Q: How does a binder grip a surface where small nonpolar patches lie among charged side chains and exposed backbone? It has to cover the patches while finding partners for the polar groups it takes out of water. The target here is a Cro/Cl family transcriptional regulator from Gammaproteobacteria, and the binder is a nanobody.

Target sequence: MSPIEVAVKAVGSQAALARELGVSAPFVSQMVSGVKNVPPGLCRAIEALTGGEVTAEQLRPDVFERVATESAA

Starting nanobody: QVQLQESGGGLVQAGGSLRLSCAASGSLSNIINTGWYRQAPGKEREFVAAIFIDGDTDYADSVKGRFTISRDNAKNTVYLQMNSLKPEDTAVYYCAVLKLYSSIRRYWGQGTQVTVSS

Co-folded model of the target and the binder:
Amino acid sequence: MSPIEVAVKAVGSQAALARELGVSAPFVSQMVSGVKNVPPGLCRAIEALTGGEVTAEQLRPDVFERVATESAA
Amino acid sequence: QVQLQESGGGLVQAGGSLRLSCAASGSLSNIINTGWYRQAPGKEREFVAAIFIDGDTDYADSVKGRFTISRDNAKNTVYLQMNSLKPEDTAVYYCAVLKLYSSIRRYWGQGTQVTVSS
Repeated sequence: MSPIEVAVKAVGSQAALARELGVSAPFVSQMVSGVKNVPPGLCRAIEALTGGEVTAEQLRPDVFERVATESAA
Repeated sequence: QVQLQESGGGLVQAGGSLRLSCAASGSLSNIINTGWYRQAPGKEREFVAAIFIDGDTDYADSVKGRFTISRDNAKNTVYLQMNSLKPEDTAVYYCAVLKLYSSIRRYWGQGTQVTVSS
């Protein structure tokens, strides 16, 4: 299950996620299908909506990168 | 803390145009997007259009090609240009700002009436 699909499930539906993010339902369905990348500006909002179950780094690892200052487990 | 002032509503004949304005003041940090919604009598409030901080836009299918959302960053004002208006566009139009603090908060204006006569 992709990070955006996890976010849809956590919120309840694509329509519910669209409502929470202030976008149209097709906008969300395009993100789910992979036709549209999740915009960087929505990644923190989605993270907040899911209580951290989905993170900005998971949604757009090309934009949000873990700082390499500590060893990873 | 965020104050939203809508203007530009009114009565217009079908086929006509109106431009709505939403001026935002107060605390304007952490904005995700600004959008327009509308509510016709007896109907639920529905999404119309949104503009993101990066300038990207989104439209409901029912208004695509007829309505244009835009922003003047210097004035903290978002506009909705409504062309080719139809009677079914008749509604109270609300401006909304979506902000991210620790959680998502949505702030609404009081609404402006748009009435399209046939």

A: All structures and outcomes here are computed rather than measured, with each binding change reflecting how a model rates the predicted interface. Numbering runs sequentially along each chain, not by an antibody scheme, and every replacement is in the binder.

Q: What happens with p.Asn33Gln in CDR1 and p.Asp58Tyr in CDR2?

A: Predicted affinity falls sharply from that of the starting design. Asn33 hydrogen bonds to the backbone of target Leu21, while Asp58 bonds to both backbone and side chain of target Ser24 and rests against Phe27. Larger residues may spoil that geometry, but the mutant cannot be placed reliably.

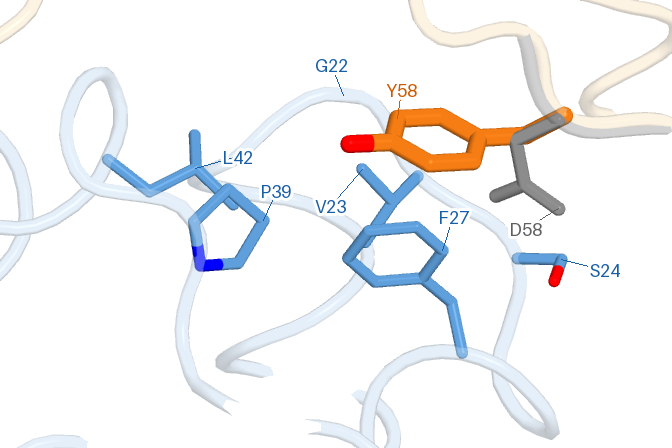
Replacement p.Asp58Tyr is overlaid on the earlier pose near target Ser24 and Phe27, with the old side chain gray, the new one orange and target residues blue. These views use one predicted model apiece and draw its polar contacts as dashes; the discussion ignores those that don't recur across predictions.

Q: And smaller residues, with p.Asp58Ser plus p.Leu100Gly in CDR3?

A: This mutant scores far below the start. Its binding geometry is uncertain, but glycine lacks the side chain that Leu100 lays against target Arg44 and Ala45, and serine may not reach the aspartate's partners.

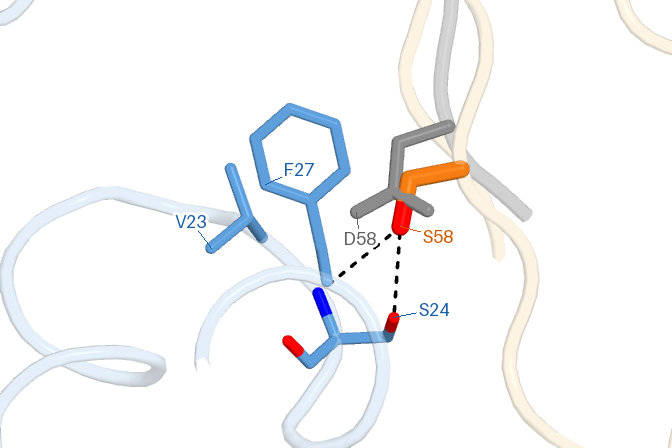
Replacement p.Asp58Ser appears beside target Val23, Ser24 and Phe27.

Q: What does p.Ile32Gln do alone in CDR1?

A: Predicted affinity decreases greatly. Ile32 grazes target Gly41, Leu42 and Ala45, whereas glutamine grazes only Gly41. An amide may suit these nonpolar surroundings poorly, though such faint contacts hardly explain so large a drop.

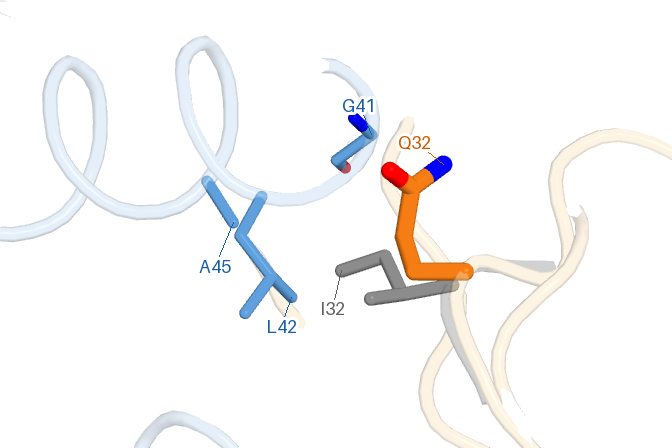
Replacement p.Ile32Gln is shown with target Gly41, Leu42 and Ala45.

Q: How about p.Phe52Val, p.Asp58His, p.Tyr59Asn and p.Leu98Asp together?

A: The set is predicted to be very damaging, and no dependable complex emerges. In the starting design, CDR2's Phe52 covers target Val23, Phe27 and Leu42, Tyr59 brushes target Ser24, and CDR3's Leu98 meets target Leu21. Shrinking one hydrophobic residue and charging another could both hurt, as could losing Asp58.

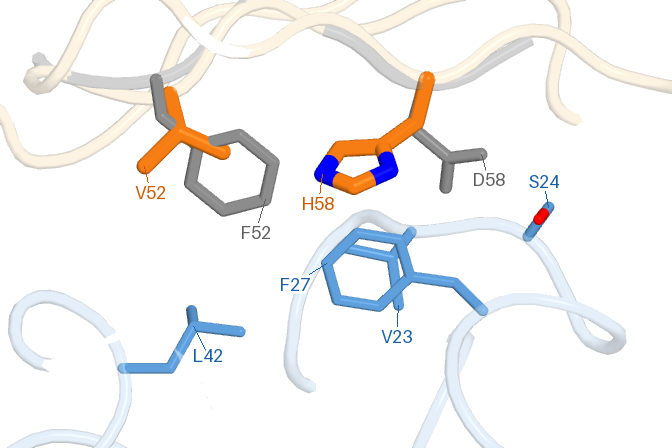
Replacements p.Asp58His and p.Phe52Val are overlaid on the earlier pose near target Val23, Ser24, Phe27 and Leu42.

Q: What about p.Arg106Lys in CDR3?

A: It is predicted to be tolerated, scoring about level with the start, and is not kept. Arginine hydrogen bonds to the backbone of target Arg19 and Glu20. Lysine retains only the Arg19 bond, which apparently suffices.

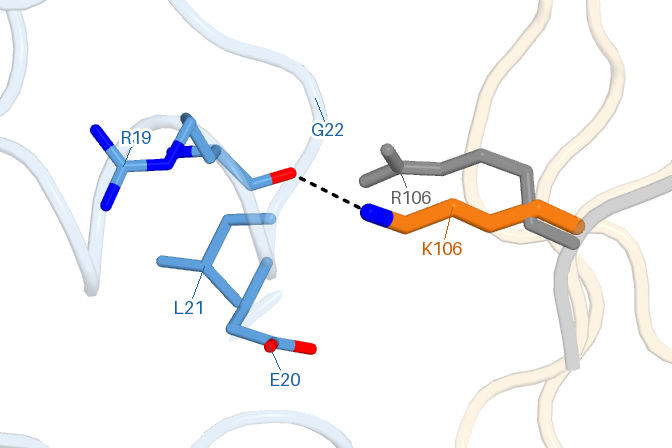
Replacement p.Arg106Lys appears beside target Arg19 and Glu20.

Q: And p.Ile32Leu, p.Asp58Gly, p.Leu100Tyr and p.Arg106Leu?

A: Predicted affinity is much lower, with no trustworthy placement. Glycine and leucine cannot make the side-chain hydrogen bonds of Asp58 and Arg106, so two polar attachments probably disappear together.

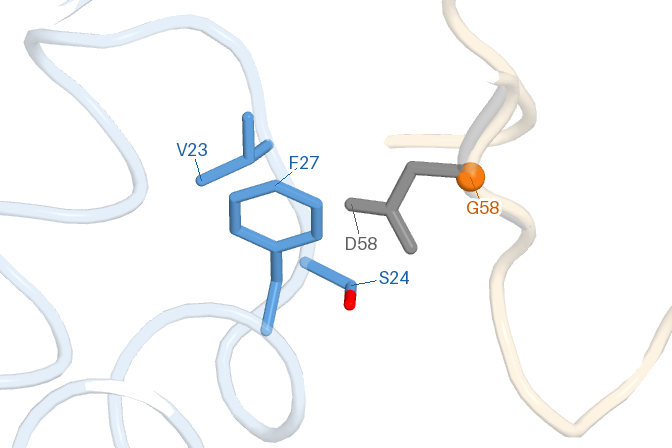
Replacement p.Asp58Gly is overlaid on the earlier pose near target Val23, Ser24 and Phe27.

Q: What follows from p.Phe52Asp with p.Ser102Leu in CDR3?

A: The mutant scores below the start. Asp52 merely skims target Pro39, giving up the ring's packing, and Leu102 loses serine's slight touch on target Ala48. Binder Leu100 also stops packing against target Ala45. A charge facing a hydrophobic patch is a plausible cause, though it is not isolated.

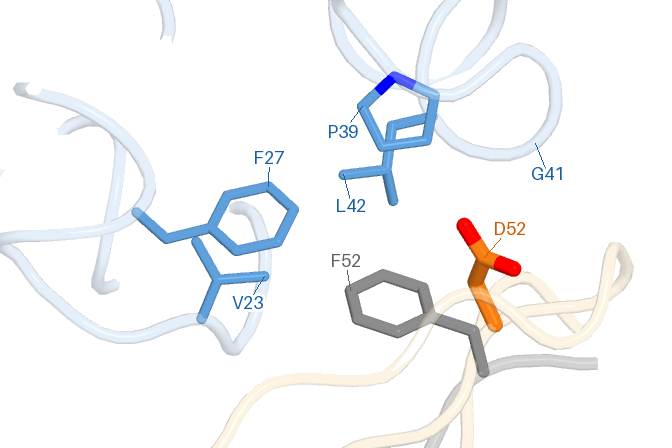
Replacement p.Phe52Asp is shown with target Val23, Phe27, Pro39 and Leu42.

Q: How do p.Ile32Leu, p.Asp58Phe, p.Ser102Thr and p.Arg106Met fare?

A: Predicted affinity falls steeply, and the new contacts are unclear. Nonpolar residues again replace Asp58 and Arg106, presumably sacrificing their bonds to target Ser24, Arg19 and Glu20.

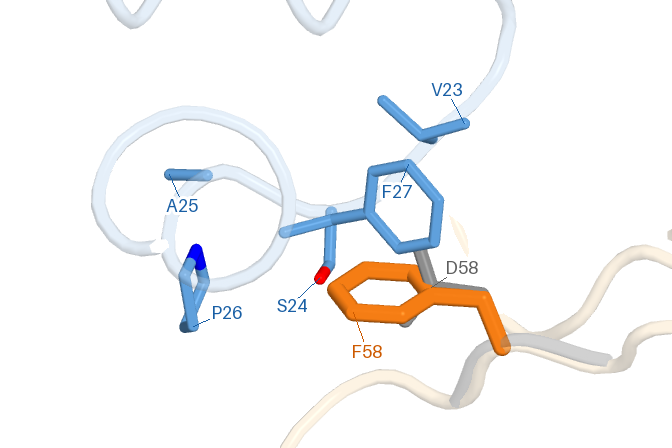
Replacement p.Asp58Phe is overlaid on the earlier pose near target Ser24, Pro26 and Phe27.

Q: And p.Asp58Val, p.Leu98Asp, p.Leu100His and p.Arg106Lys?

A: This mutant scores far below the start and has no settled pose. Lysine is tolerated alone, so suspicion falls on the others: valine cannot bond as aspartate does, and two packing leucines become polar.

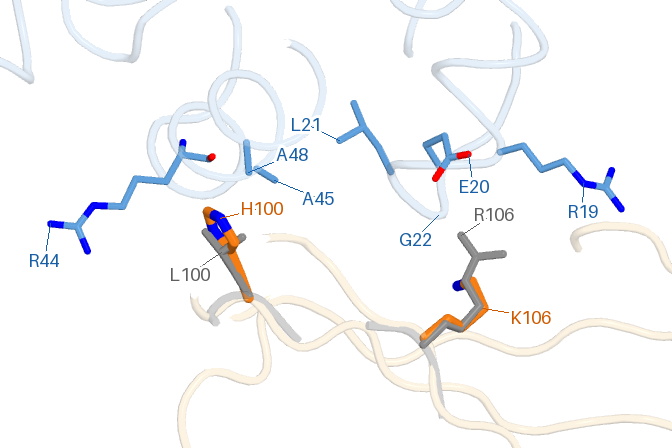
Replacements p.Leu100His and p.Arg106Lys are overlaid on the earlier pose near target Arg19, Glu20, Arg44 and Ala45.

Q: What about p.Asn33Asp, which changes charge but hardly shape?

A: It is predicted to be highly damaging. The hydrogen bond to the backbone of target Leu21 vanishes, leaving glancing contacts with Leu21 and Leu42, and binder Leu100 loses its packing on target Ala45. Asparagine can donate a hydrogen bond to a backbone carbonyl and aspartate cannot, which may leave a charge stranded here.

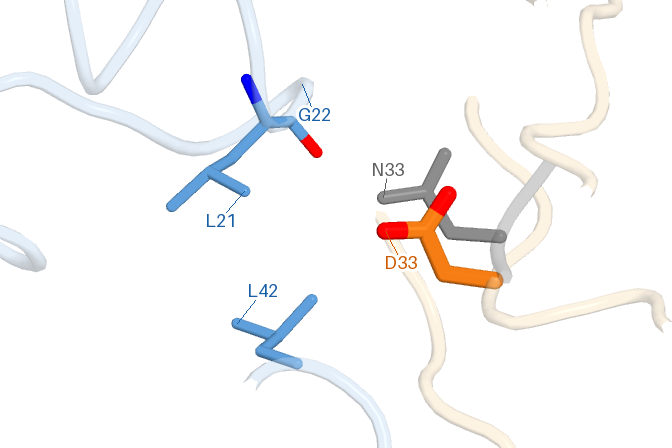
Replacement p.Asn33Asp appears beside target Leu21, Gly22 and Leu42.

Q: What does p.Leu100Phe do?

A: Predicted affinity rises, making this the best design so far and the basis for what follows. Phenylalanine keeps the contacts with target Arg44 and Ala45 and adds Ala48. Binder Ile32 now also packs against target Leu42, and Phe52 against target Pro39. The broad ring probably covers more of the helix where small alanines leave room.

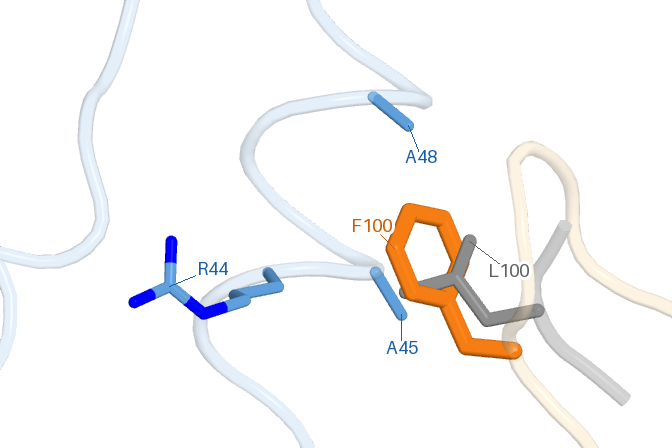
Replacement p.Leu100Phe is shown with target Arg44, Ala45 and Ala48.

Q: And adding p.Phe52Leu with p.Ile104Leu in CDR3?

A: Predicted affinity increases, and both are kept. Leu52 holds target Pro39 and Leu42 but gives up Val23 and Phe27, while Leu104 lies on target Ala45 and Leu49 as isoleucine does. Binder Ile32 loosens from target Leu42, and CDR2's Asp56 gains a salt bridge to target Lys36. A small resettling may repay the lost packing, but neither replacement can be credited alone.

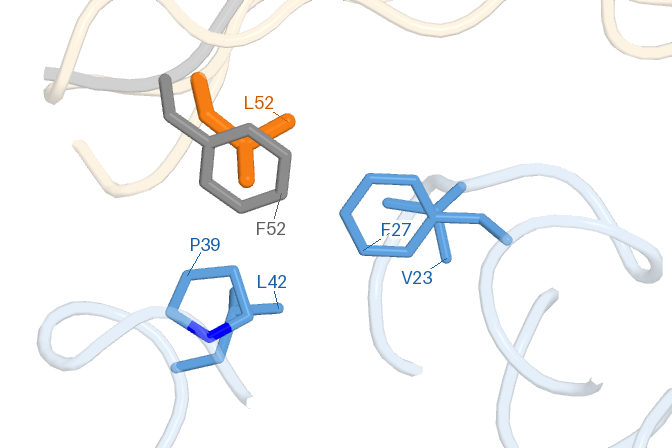
Replacement p.Phe52Leu appears among target Val23, Phe27, Pro39 and Leu42.

Q: How does p.Ile32Gln behave in this background?

A: The mutant scores far below the best design so far. Glutamine lightly touches target Gly41 and Leu42 but misses Ala45. Again, the contacts change too little to explain the result.

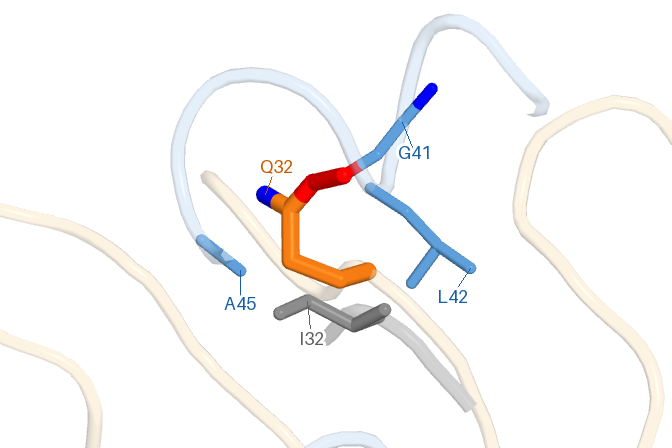
Replacement p.Ile32Gln is drawn near target Gly41, Leu42 and Ala45.

Q: What if p.Ile32Gln comes with p.Phe100Tyr?

A: Predicted affinity is far lower than for the best design so far. Without a reliable pose, it is unclear whether tyrosine preserves the ring's contacts with target Arg44, Ala45 and Ala48. Glutamine alone could account for the loss.

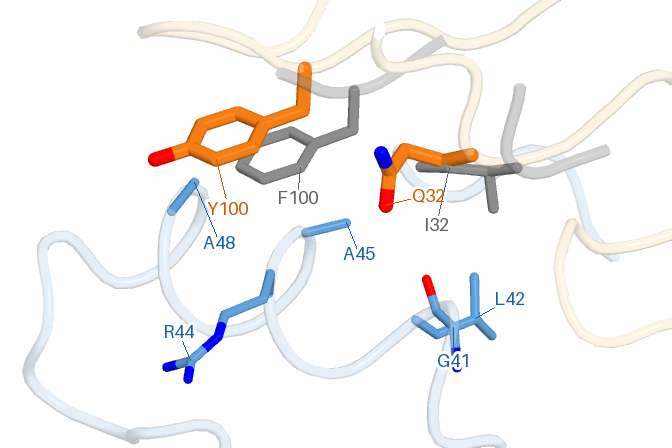
Replacements p.Phe100Tyr and p.Ile32Gln are shown with target Gly41, Leu42, Arg44, Ala45 and Ala48.

Q: And p.Ile32Gln, p.Asn33Leu, p.Phe100Tyr and p.Ser102Arg together?

A: This mutant scores above the best design so far, and all four carry forward. Gln32 now sits against target Gly41, and Tyr100 packs only against target Arg44. Leu33 trades backbone hydrogen bonds for light contacts with target Leu21, Gly22, Val23 and Leu42, while Arg102 finds no lasting partner. Framework Tyr37 gains packing and a backbone hydrogen bond at target Gly22, although Asp58 loses its packing on target Ser24 and Arg106 its bond to target Arg19.

Since the glutamine and tyrosine pair is predicted to be damaging by itself, the reversal depends on Leu33, Arg102 or both. Leucine may let the interface shift toward binder Tyr37, but no mutant isolates it.

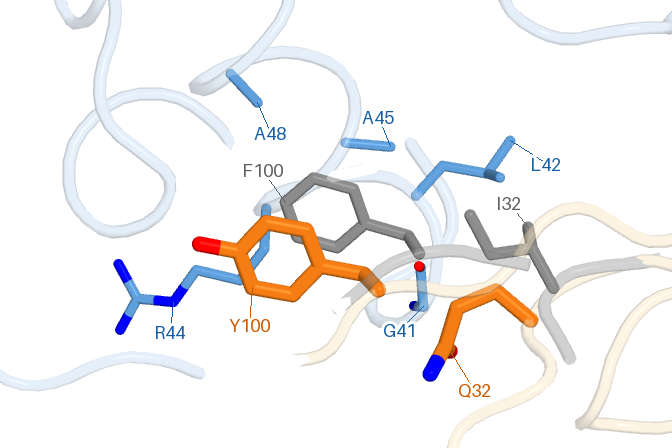
Replacements p.Phe100Tyr and p.Ile32Gln appear near target Gly41, Leu42, Arg44 and Ala45.

Q: What about p.Leu52Phe, p.Leu98Ile, p.Tyr100Leu and p.Leu104Lys?

A: Predicted affinity decreases sharply, leaving the binding geometry unresolved. Two replacements restore starting residues, including at Leu52, which by now contacts target Phe27 as well as Pro39 and Leu42. Isoleucine alters the shape facing target Leu21, and lysine's charge may be unwelcome beside target Ala45 and Leu49.

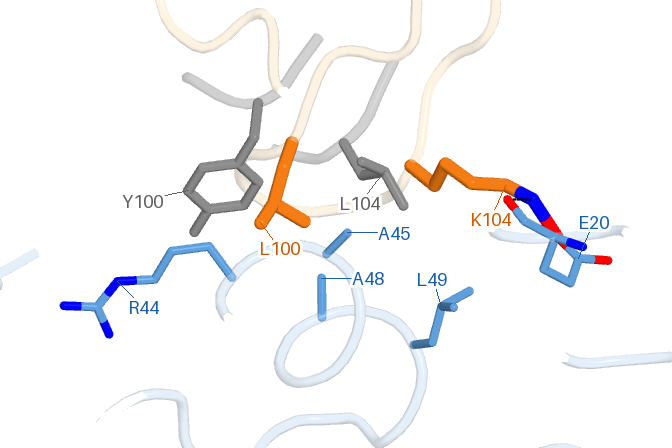
Replacements p.Leu104Lys and p.Tyr100Leu are shown with target Arg44, Ala45, Ala48 and Leu49.

Q: How does p.Leu98Gln fare with p.Arg106Leu?

A: The pair is predicted to be severely damaging and yields no convincing complex. In the best design so far, Leu98 presses against target Leu21, and Arg106 bonds to the backbone of target Glu20 and Leu21. Exchanging their nonpolar and polar characters probably mismatches both.

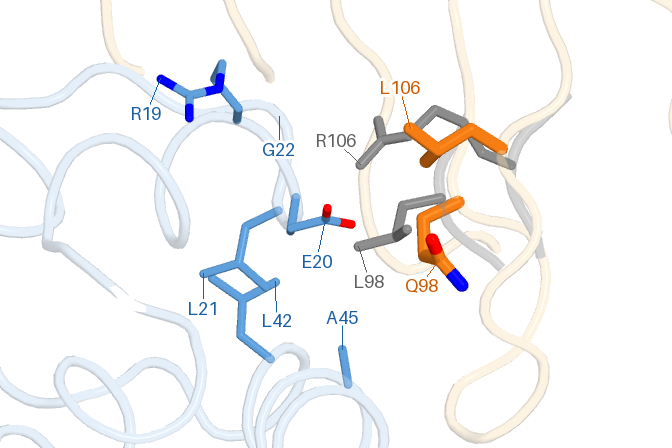
Replacements p.Leu98Gln and p.Arg106Leu are overlaid on the earlier pose near target Arg19, Glu20 and Leu21.

Q: And p.Asp56Val, p.Asp58Asn, p.Leu98Phe and p.Leu104Gly?

A: Predicted affinity falls a long way, and the pose is uncertain. Valine cannot form the salt bridge to target Lys36, and glycine has no side chain to cover target Ala45 and Leu49. Asparagine may alter the bonds to target Ser24, while phenylalanine may crowd target Leu21.

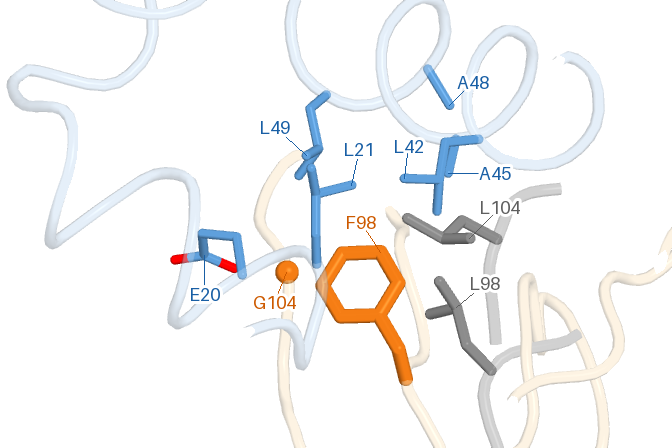
Replacements p.Leu98Phe and p.Leu104Gly appear beside target Leu21, Ala45 and Leu49.

Q: Which design is best overall?

A: It is the one combining p.Ile32Gln, p.Asn33Leu, p.Phe52Leu, p.Leu100Tyr, p.Ser102Arg and p.Ile104Leu. Its predicted affinity is far higher than that of the start, and its interface is modelled with confidence.

Final nanobody: QVQLQESGGGLVQAGGSLRLSCAASGSLSNIQLTGWYRQAPGKEREFVAAILIDGDTDYADSVKGRFTISRDNAKNTVYLQMNSLKPEDTAVYYCAVLKYYRSLRRYWGQGTQVTVSS

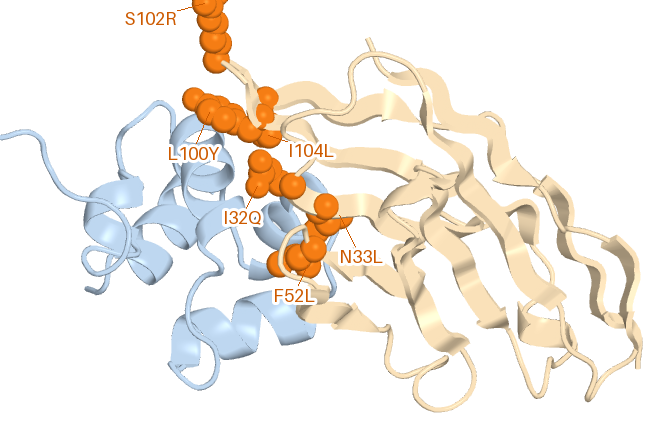
The whole final complex shows the target in pale blue and the binder in pale orange, with side chains that differ from the start as orange spheres.

Q: What does this target want from a binder?

A: The predictions favor hydrophobic packing bordered by specific polar contacts. Binder leucines supply much of the packing: position 52 on target Phe27, Pro39 and Leu42, position 98 on target Leu21, and position 104 on target Ala45 and Leu49. Framework Phe47 covers target Gly22 through Ser24, and an aromatic ring at binder position 100 suits the helix around target Arg44.

For polar contacts, they favor binder Asp58 at target Ser24, Asp56 opposite target Lys36, Tyr37 at the backbone of target Gly22, and a long hydrogen bond donor at position 106, arginine or possibly lysine, for the backbone around target Glu20.

They argue against aspartate at binder position 33 and, less directly, against charged or tiny residues at the packing positions. Every mutant replacing Asp58 or Leu98 scores far lower, although each carries other changes too. Binder positions 32 and 33 are best judged in context, since Gln32 is predicted to be damaging alone yet belongs to the favored design alongside Leu33, Tyr100 and Arg102.